The site on this DsrE family protein from an unclassified Caldivirga posed a problem of mixed chemistry. A target loop placed K87 and K91 on either side of the acidic D89, while nearby helices offered L61, K62, R96 and Y99. A binder had to accommodate these charges while finding nonpolar surface to cover, some of it on the stems of lysines.

Target sequence: MVKVLFLIMSGDQKMDLALRMAAASVANKRFDDLKVIFFGPSQERLLNLQGQAKEDFDMLLKSGNVDSACVNYAKGKGIDSSLLKLKLDLKPAGDRLAYYVNNGYQVLTF

Starting binder, a 113-residue nanobody: EVQLVESGGGVVQPGGSLRLSCVASRITISSNRMAWYRQTPGNQRDWLATITSSGSTIYADSVKGRFTVSRDNAKNTVYLQMNSLRPEDTALYYCRDYNRDYWGQGTLVTVSS

A model of the two together, with the target as the first chain:
């Protein structure tokens, strides 16, 4: 089976569907590994997640499937402290993307 | 070669305490997301606790209030303080580095009277 990276950029319902698919994929062991990076408008939506999307995010975070949110975007929007309160790591998205691609992850963008 | 080495396991009576250590070599873990897991025979590894790069902590409900994860950057070490131990806590305990997905070989904890 393959390893996948979910690069979630959209700050709308597409993000919610990506989280649902990621959480279901982990629960059903569809991939050898699944990691999530939040980059861009999705980072703002994280602060107001509710319902199933929030449950899916929390599960993914606790299971070690969330790598990071982008530190530079977070600082540029003034939301870095708020994102840290969600227990996220903040990292340069480009460095993490490169790490996963260089380690054979297929990238899915949302 | 990168290694994570757990230690501090042993035999303890119910209600007792142990502190587990995870020492990293050939990587610096001071900015890494690190976690503790445990495994009983015939079962998958269960996630217990995470310490984030910024030092925040997250716990599984089964251990919240009894276990504490911490970090000592000077010693390149992550700890799991286990209090109020119960027989169901008997397991092989692993640490995990999420940055590059390294695992230790585990340390055995046995809780029995």
């Amino acid at each position: 089976m393959v390893k996948v990276l979910f690069l979630i950029m959209s700050g709308d319902q597409k993000m919610d569907l990506a989280l649902r698919m990621a959480a279901a994929s982990v629960a059903n062991k569809r991939f050898d590994d699944l990691k999530v990076i939040f980059f861009g408008p999705s980072q703002e939506r994280l602060l107001n997640l509710q319902g199933q999307a929030k449950e899916d995010f929390d599960m993914l975070l606790k299971s070690g499937n969330v790598d990071s949110a982008c530190v530079n975007y977070a600082k540029g929007k003034g939301i870095d402290s708020s994102l840290l309160k969600l227990k996220l790591d903040l990292k340069p998205a480009g460095d993490r993307l490169a790490y996963y691609v260089n380690n054979g992850y297929q990238v899915l963008t949302f | 070669e990168v290694q994570l080495v757990e230690s501090g396991g042993g035999v303890v009576q119910p209600g007792g305490s142990l502190r587990l250590s995870c020492v990293a070599s050939r990587i610096t873990i001071s900015s890494n997301r690190m976690a503790w897991y445990r495994q009983t025979p015939g079962n998958q590894r269960d996630w217990l606790a995470t310490i984030t790069s910024s030092g925040s902590t997250i716990y599984a409900d089964s251990v919240k209030g009894r276990f504490t994860v911490s970090r000592d950057n000077a010693k390149n070490t992550v700890y799991l303080q286990m209090n109020s131990l119960r027989p169901e806590d008997t397991a092989l305990y692993y640490c995990r580095d999420y940055n590059r997905d390294y695992w230790g070989q585990g340390t055995l904890v046995t809780v029995s009277s």

Numbering runs sequentially along each chain and follows no antibody scheme. All structures and binding effects here came from computational prediction, not from laboratory measurement. At each step a script made replacements in the template, the best design so far, and a variant became the new template only if it ranked higher.

## Step 1: S31D

The S31D change seemed to hurt predicted binding badly. The binder's S31, in CDR1, had no steady contact with the target, yet with aspartate there the complex could not be modelled reliably. The contacts did not explain the loss, and the template kept serine.

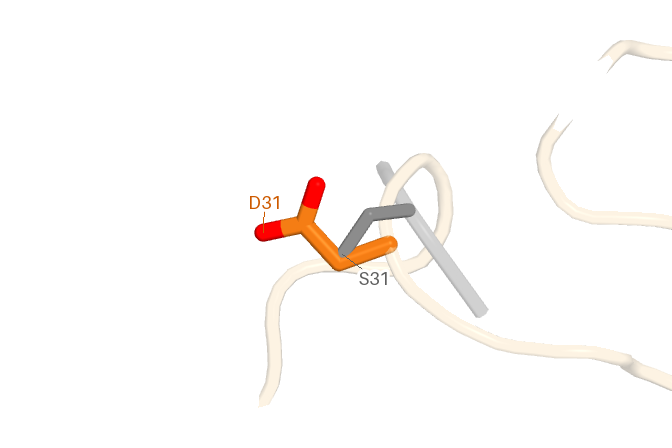
S31D, with no target residue close enough to draw; close-ups show the old side chain in gray, the new one in orange and target residues in blue. Throughout, dashed lines are the polar contacts of just the one model drawn; a bond that most other predictions lack is treated as absent in the text.

## Step 2: T52A

The T52A variant's modelled grip was far looser than before. T52, in CDR2, had rested against the target's K87, whereas the alanine variant found no dependable placement. Losing threonine's methyl and hydroxyl groups may have left that lysine poorly supported.

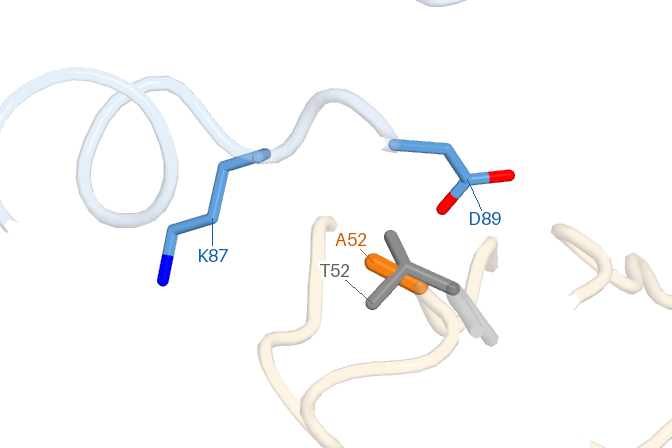
T52A beside the target's K87 and D89.

## Step 3: T52I, S53A, R96N

Predicted affinity for the T52I, S53A, R96N variant fell sharply, and its position on the target was uncertain. S53A removed a CDR2 hydroxyl suited to hydrogen bonding with the target's D89, and T52I added bulk beside the target's K87. R96N took a CDR3 positive charge away from the target's K35, but any relief from repulsion did not rescue the combination.

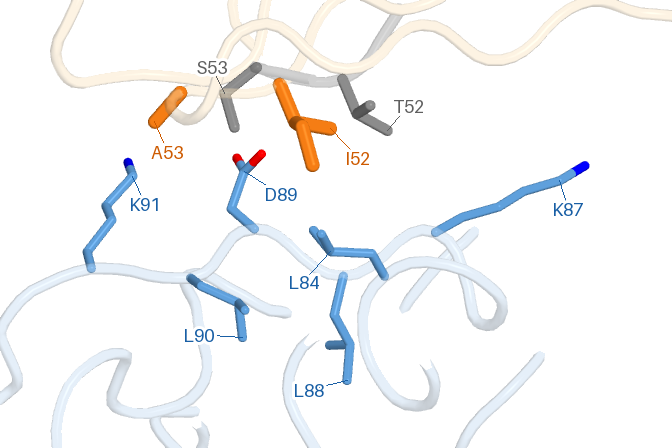
T52I and S53A near the target's K87, L88 and D89.

## Step 4: S56I, T57Y, R100L

Together, S56I, T57Y and R100L rendered the binder much less potent at binding in the prediction. In CDR2, S56 had lain against the target's K87 and T57 had only grazed it; in CDR3, R100 had leaned on the target's Y99. The more hydrophobic set gave no credible complex. Crowding near K87 was possible, but no replacement could be singled out.

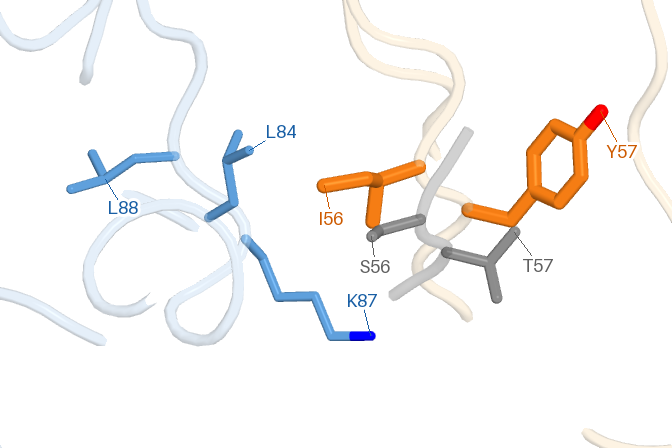
S56I and T57Y near the target's L84, K87 and L88.

## Step 5: I58T, Y98E, R100Y

Modelling suggested that, upon I58T, Y98E and R100Y, the binder lost much of its affinity. I58, in CDR2, had fitted against the target's L61, K62 and K87, while Y98, in CDR3, covered the target's G64. Both gave way to smaller, more polar residues as R100 lost its charge. Reduced nonpolar coverage may have contributed to the unsettled binding mode.

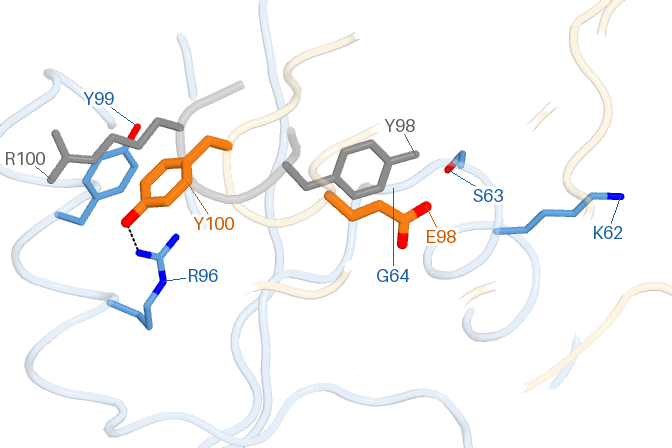
Y98E and R100Y with the target's K62, G64, R96 and Y99.

## Step 6: R33Y, T52R, Y98T

The R33Y, T52R and Y98T changes seemed to do great harm to predicted binding. R33, in CDR1, had formed a salt bridge with the target's D89 and a hydrogen bond to the backbone of its K87. Tyrosine could not supply that charge, T52R put a cation beside K87, and Y98T removed a ring. Any of these might explain why no trustworthy complex emerged.

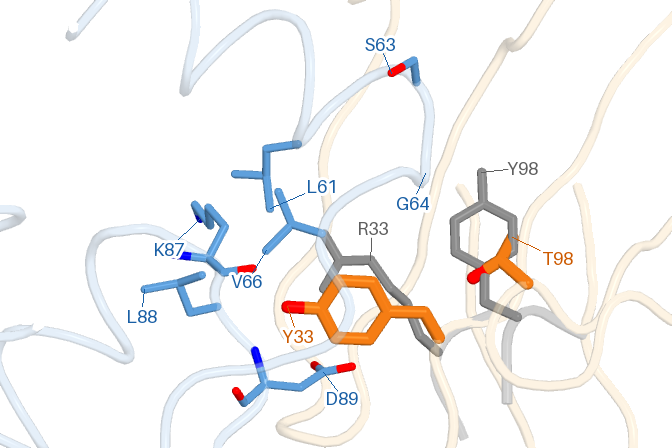
R33Y and Y98T, laid onto the earlier design's pose, near the target's G64, K87 and D89.

## Step 7: I58T, Y98T, R100I

With I58T, Y98T and R100I, the computed grip was much looser. Short, branched side chains replaced the binder residues that had met the target's L61, G64 and Y99, and the model could not place the variant with confidence. They may have lacked the reach, although their effects were not separated.

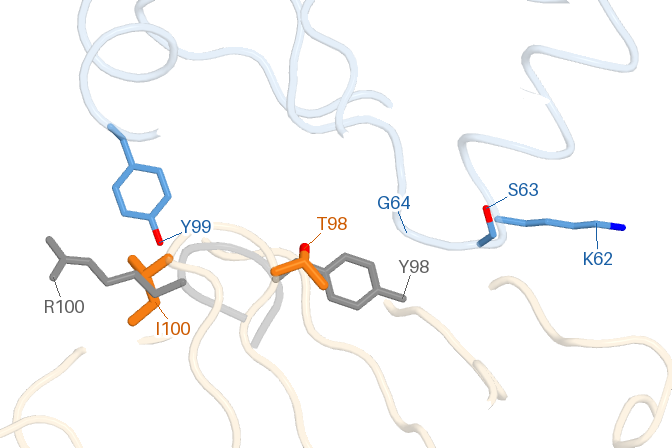
Y98T and R100I near the target's S63, G64 and Y99.

## Step 8: I58Q

Predicted affinity for the I58Q variant dropped steeply, leaving no well-defined complex. Isoleucine had offered hydrocarbon to the target's L61, K62 and K87. A polar amide probably suited the leucine and the lysine stems poorly.

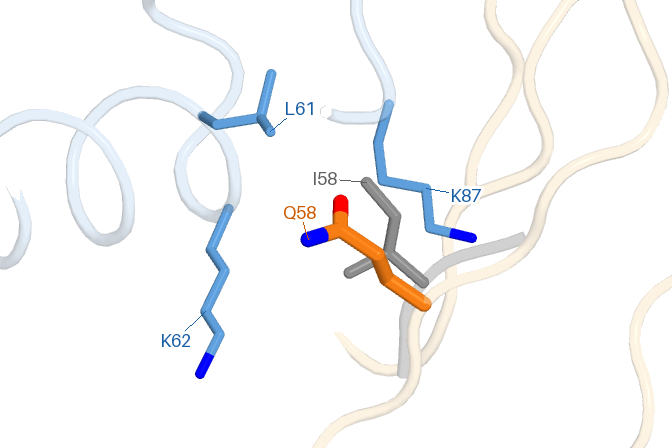
I58Q among the target's L61, K62 and K87.

## Step 9: R100K

R100K rendered the binder far less potent in the model. Lysine preserved the charge, but the arrangement in which R100 met the target's Y99 became doubtful. Arginine's flat guanidinium group can lie against an aromatic ring, so shape may have mattered here.

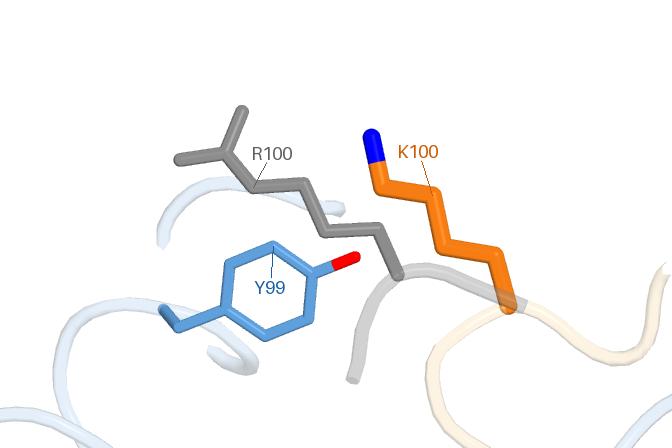
R100K beside the target's Y99.

## Step 10: R33K

Modelling suggested that R33K cost the binder a great deal of affinity, with no convincing docking left. In the template's orientation, arginine had reached both the target's D89 and its K87 backbone. Lysine's shorter side chain and compact amine perhaps could not span them.

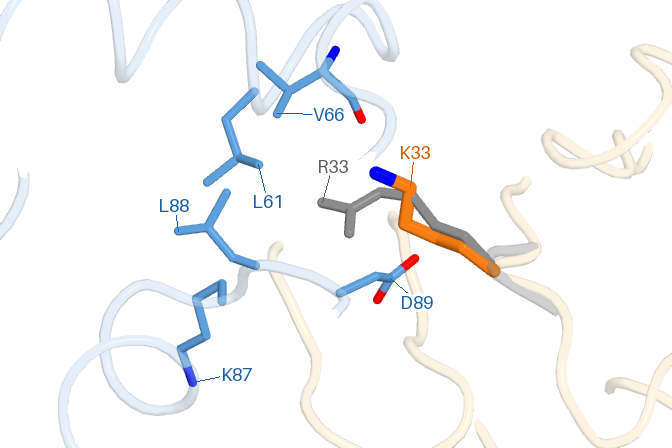
R33K, laid onto the earlier design's pose, near the target's K87, L88 and D89.

## Step 11: Y98F

The Y98F change seemed to hurt predicted binding severely. Phenylalanine kept the ring that had covered the target's G64, yet the complex became uncertain. This pointed to the tyrosine hydroxyl, although the contacts revealed no hydrogen bond to account for it.

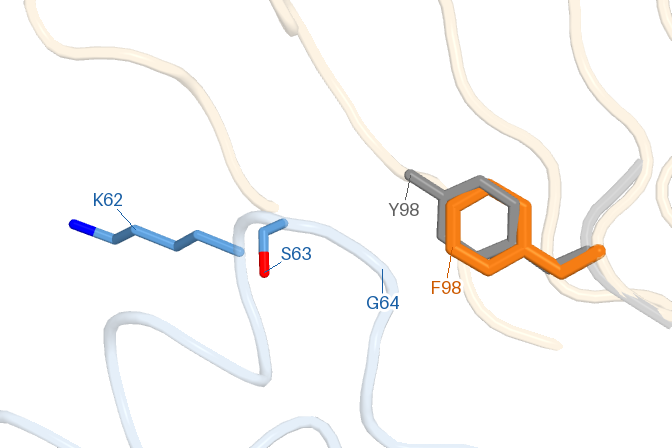
Y98F, laid onto the earlier design's pose, near the target's K62, S63 and G64.

## Step 12: N99E

The N99E variant's predicted grip was far looser than the template's. N99, in CDR3, had hydrogen bonded to the target's K91 and R96. Glutamate looked complementary to those cations but produced no reliable complex. Its extra length, or the cost of burying a charge, may have outweighed the attraction.

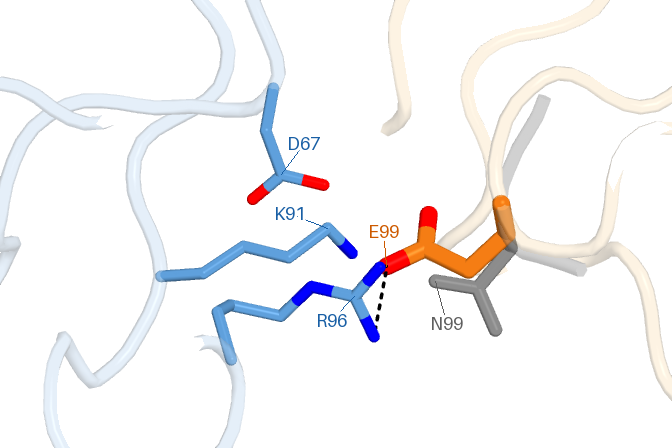
N99E near the target's D67, K91 and R96.

## Step 13: I58K

Predicted affinity for the I58K variant went down a long way, and the binder had no clear resting place. A positive charge now stood where isoleucine had met the target's L61, K62 and K87, plausibly repelling the lysines and weakening nonpolar contact.

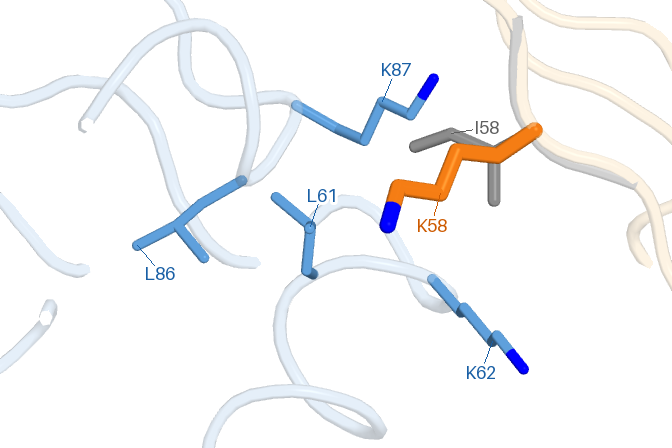
I58K, laid onto the earlier design's pose, near the target's L61, K62 and K87.

## Step 14: T52H, I58F, Y98W

T52H, I58F and Y98W rendered the binder much less potent by prediction. All enlarged side chains already touching the target, around its K87, L61 and G64, and the complex could no longer be placed securely. Overfilling was a plausible cause, though none could be blamed individually.

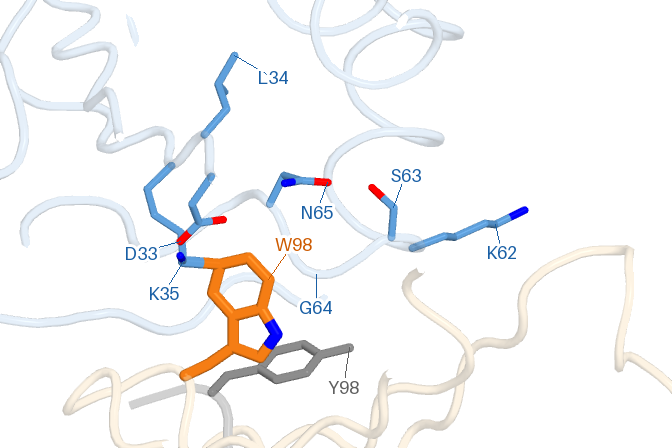
Y98W near the target's K35, K62, S63 and G64.

## Step 15: I58W

Modelling suggested that, upon I58W, the binder suffered a large loss of affinity and had no dependable orientation. Hydrophobicity alone was apparently insufficient: the rigid indole was probably too bulky for isoleucine's place against the target's L61, K62 and K87.

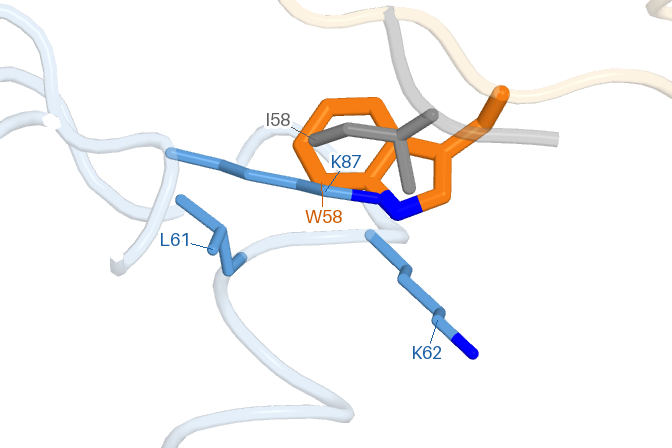
I58W beside the target's L61, K62 and K87.

## Step 16: R33I

The R33I change seemed to do little to predicted binding. The binder, however, adopted a different pose, in which I33 touched the target's D80 and arginine's bonds to D89 and the K87 backbone were gone. The result therefore did not show that isoleucine could do arginine's job in the original interface. The template was still the starting sequence.

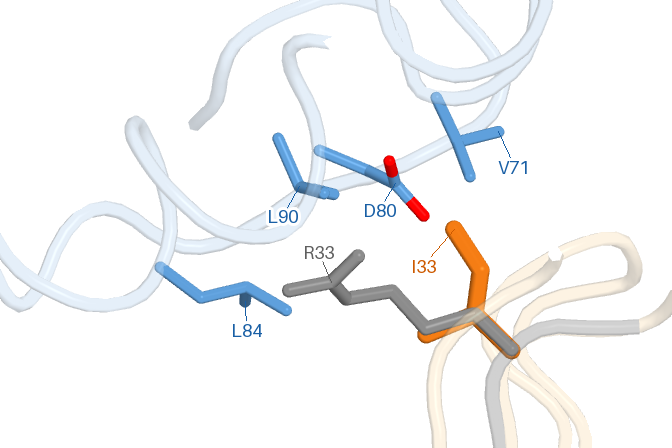
R33I, with the old binder laid onto the new pose, near the target's V71, D80, L84 and L90.

## Step 17: R33K, N99S, R100W

The modelled grip of the R33K, N99S, R100W variant was much looser, and its placement was unresolved. R33K had already been damaging alone and could have sufficed. That obscured the effects of serine near the target's K91 and R96, and of tryptophan near its Y99.

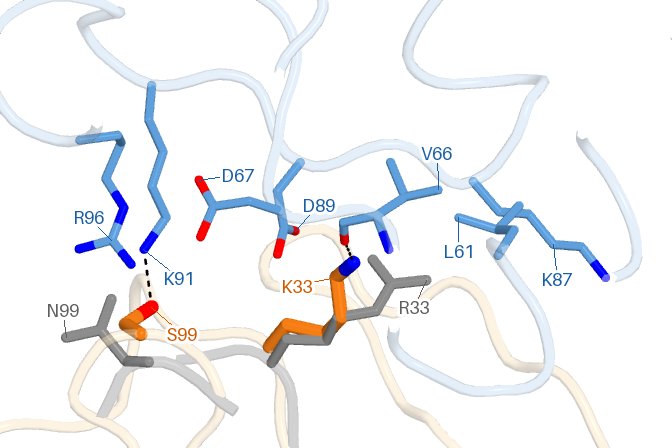
R33K and N99S near the target's K87, D89, K91 and R96.

## Step 18: N32H, S56G, I58L

Predicted affinity for the N32H, S56G, I58L variant went up. L58 kept contact with the target's L61 and K87 but not K62, while G56 only brushed K87. Position 32, in CDR1, had no steady target contact before or after. Elsewhere, the binder's S31 gained a backbone hydrogen bond to the target's K91, and N99 lost hydrogen bonds to the target's K91 and R96.

Leucine preserved aliphatic character and glycine may have let CDR2 settle differently, but no variant isolated either effect. All three replacements passed into the new template.

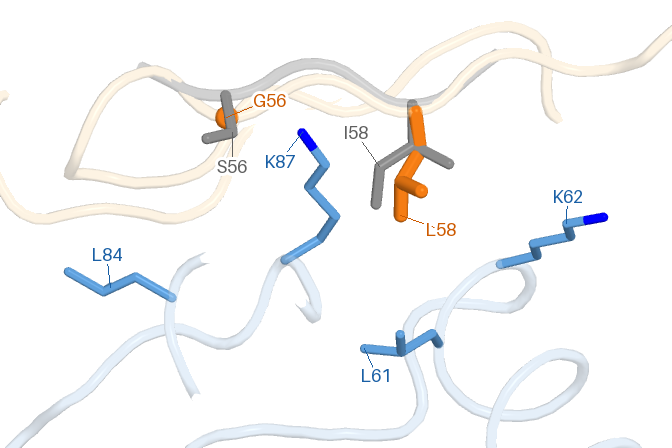
I58L and S56G with the target's L61, K62, L84 and K87.

## Step 19: N99T

N99T rendered the binder far more potent at binding in the prediction. In the new template, N99 had made only glancing contact with the target's K91, R96 and Y99. T99 formed a backbone hydrogen bond to the target's R96. Because the bond involved the main chain, the compact, branched threonine may have helped by steadying CDR3. It was carried forward.

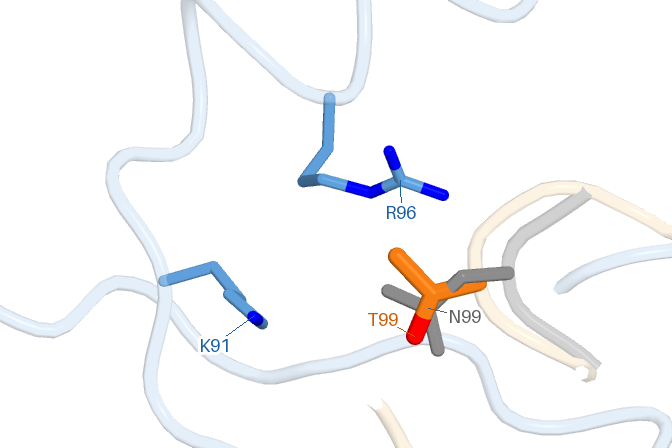
N99T beside the target's K91 and R96.

## What the target wanted

The best design combined N32H, S56G, I58L and N99T. It ranked far above the start, and its interface was predicted with confidence.

Final sequence: EVQLVESGGGVVQPGGSLRLSCVASRITISSHRMAWYRQTPGNQRDWLATITSSGGTLYADSVKGRFTVSRDNAKNTVYLQMNSLRPEDTALYYCRDYTRDYWGQGTLVTVSS

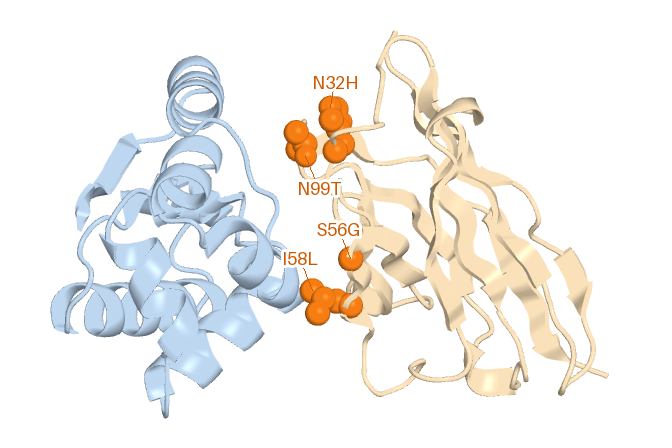
The final complex, with the target in pale blue, the binder in pale orange and side chains differing from the start as orange spheres.

At the target's K87 to K91 loop, the predictions favored arginine at binder position 33, pairing with D89 and bonding to the K87 backbone. The binder's small, polar S53 also hydrogen bonded to D89, and its S31 made a backbone bond to K91. Against K87 itself, they favored threonine at 52 and a medium aliphatic residue at 58, with glycine accommodated at 56. The framework residue W47 lay against the target's K62.

In CDR3, they favored tyrosine at 98 over the target's G64, threonine at 99 by the target's R96, and arginine at 100, which lay against the target's Y99 and made a backbone hydrogen bond to it. The binder's R96 remained near the like-charged target K35 and was never replaced alone.

The predictions argued against acids at binder positions 31 and 99, alanine at 52, and polar, charged or bulky aromatic residues at 58. Even lysine for arginine at 33 or 100, or phenylalanine for tyrosine at 98, was strongly disfavored, suggesting that this site called for particular shapes and bonding groups as well as the right general chemistry.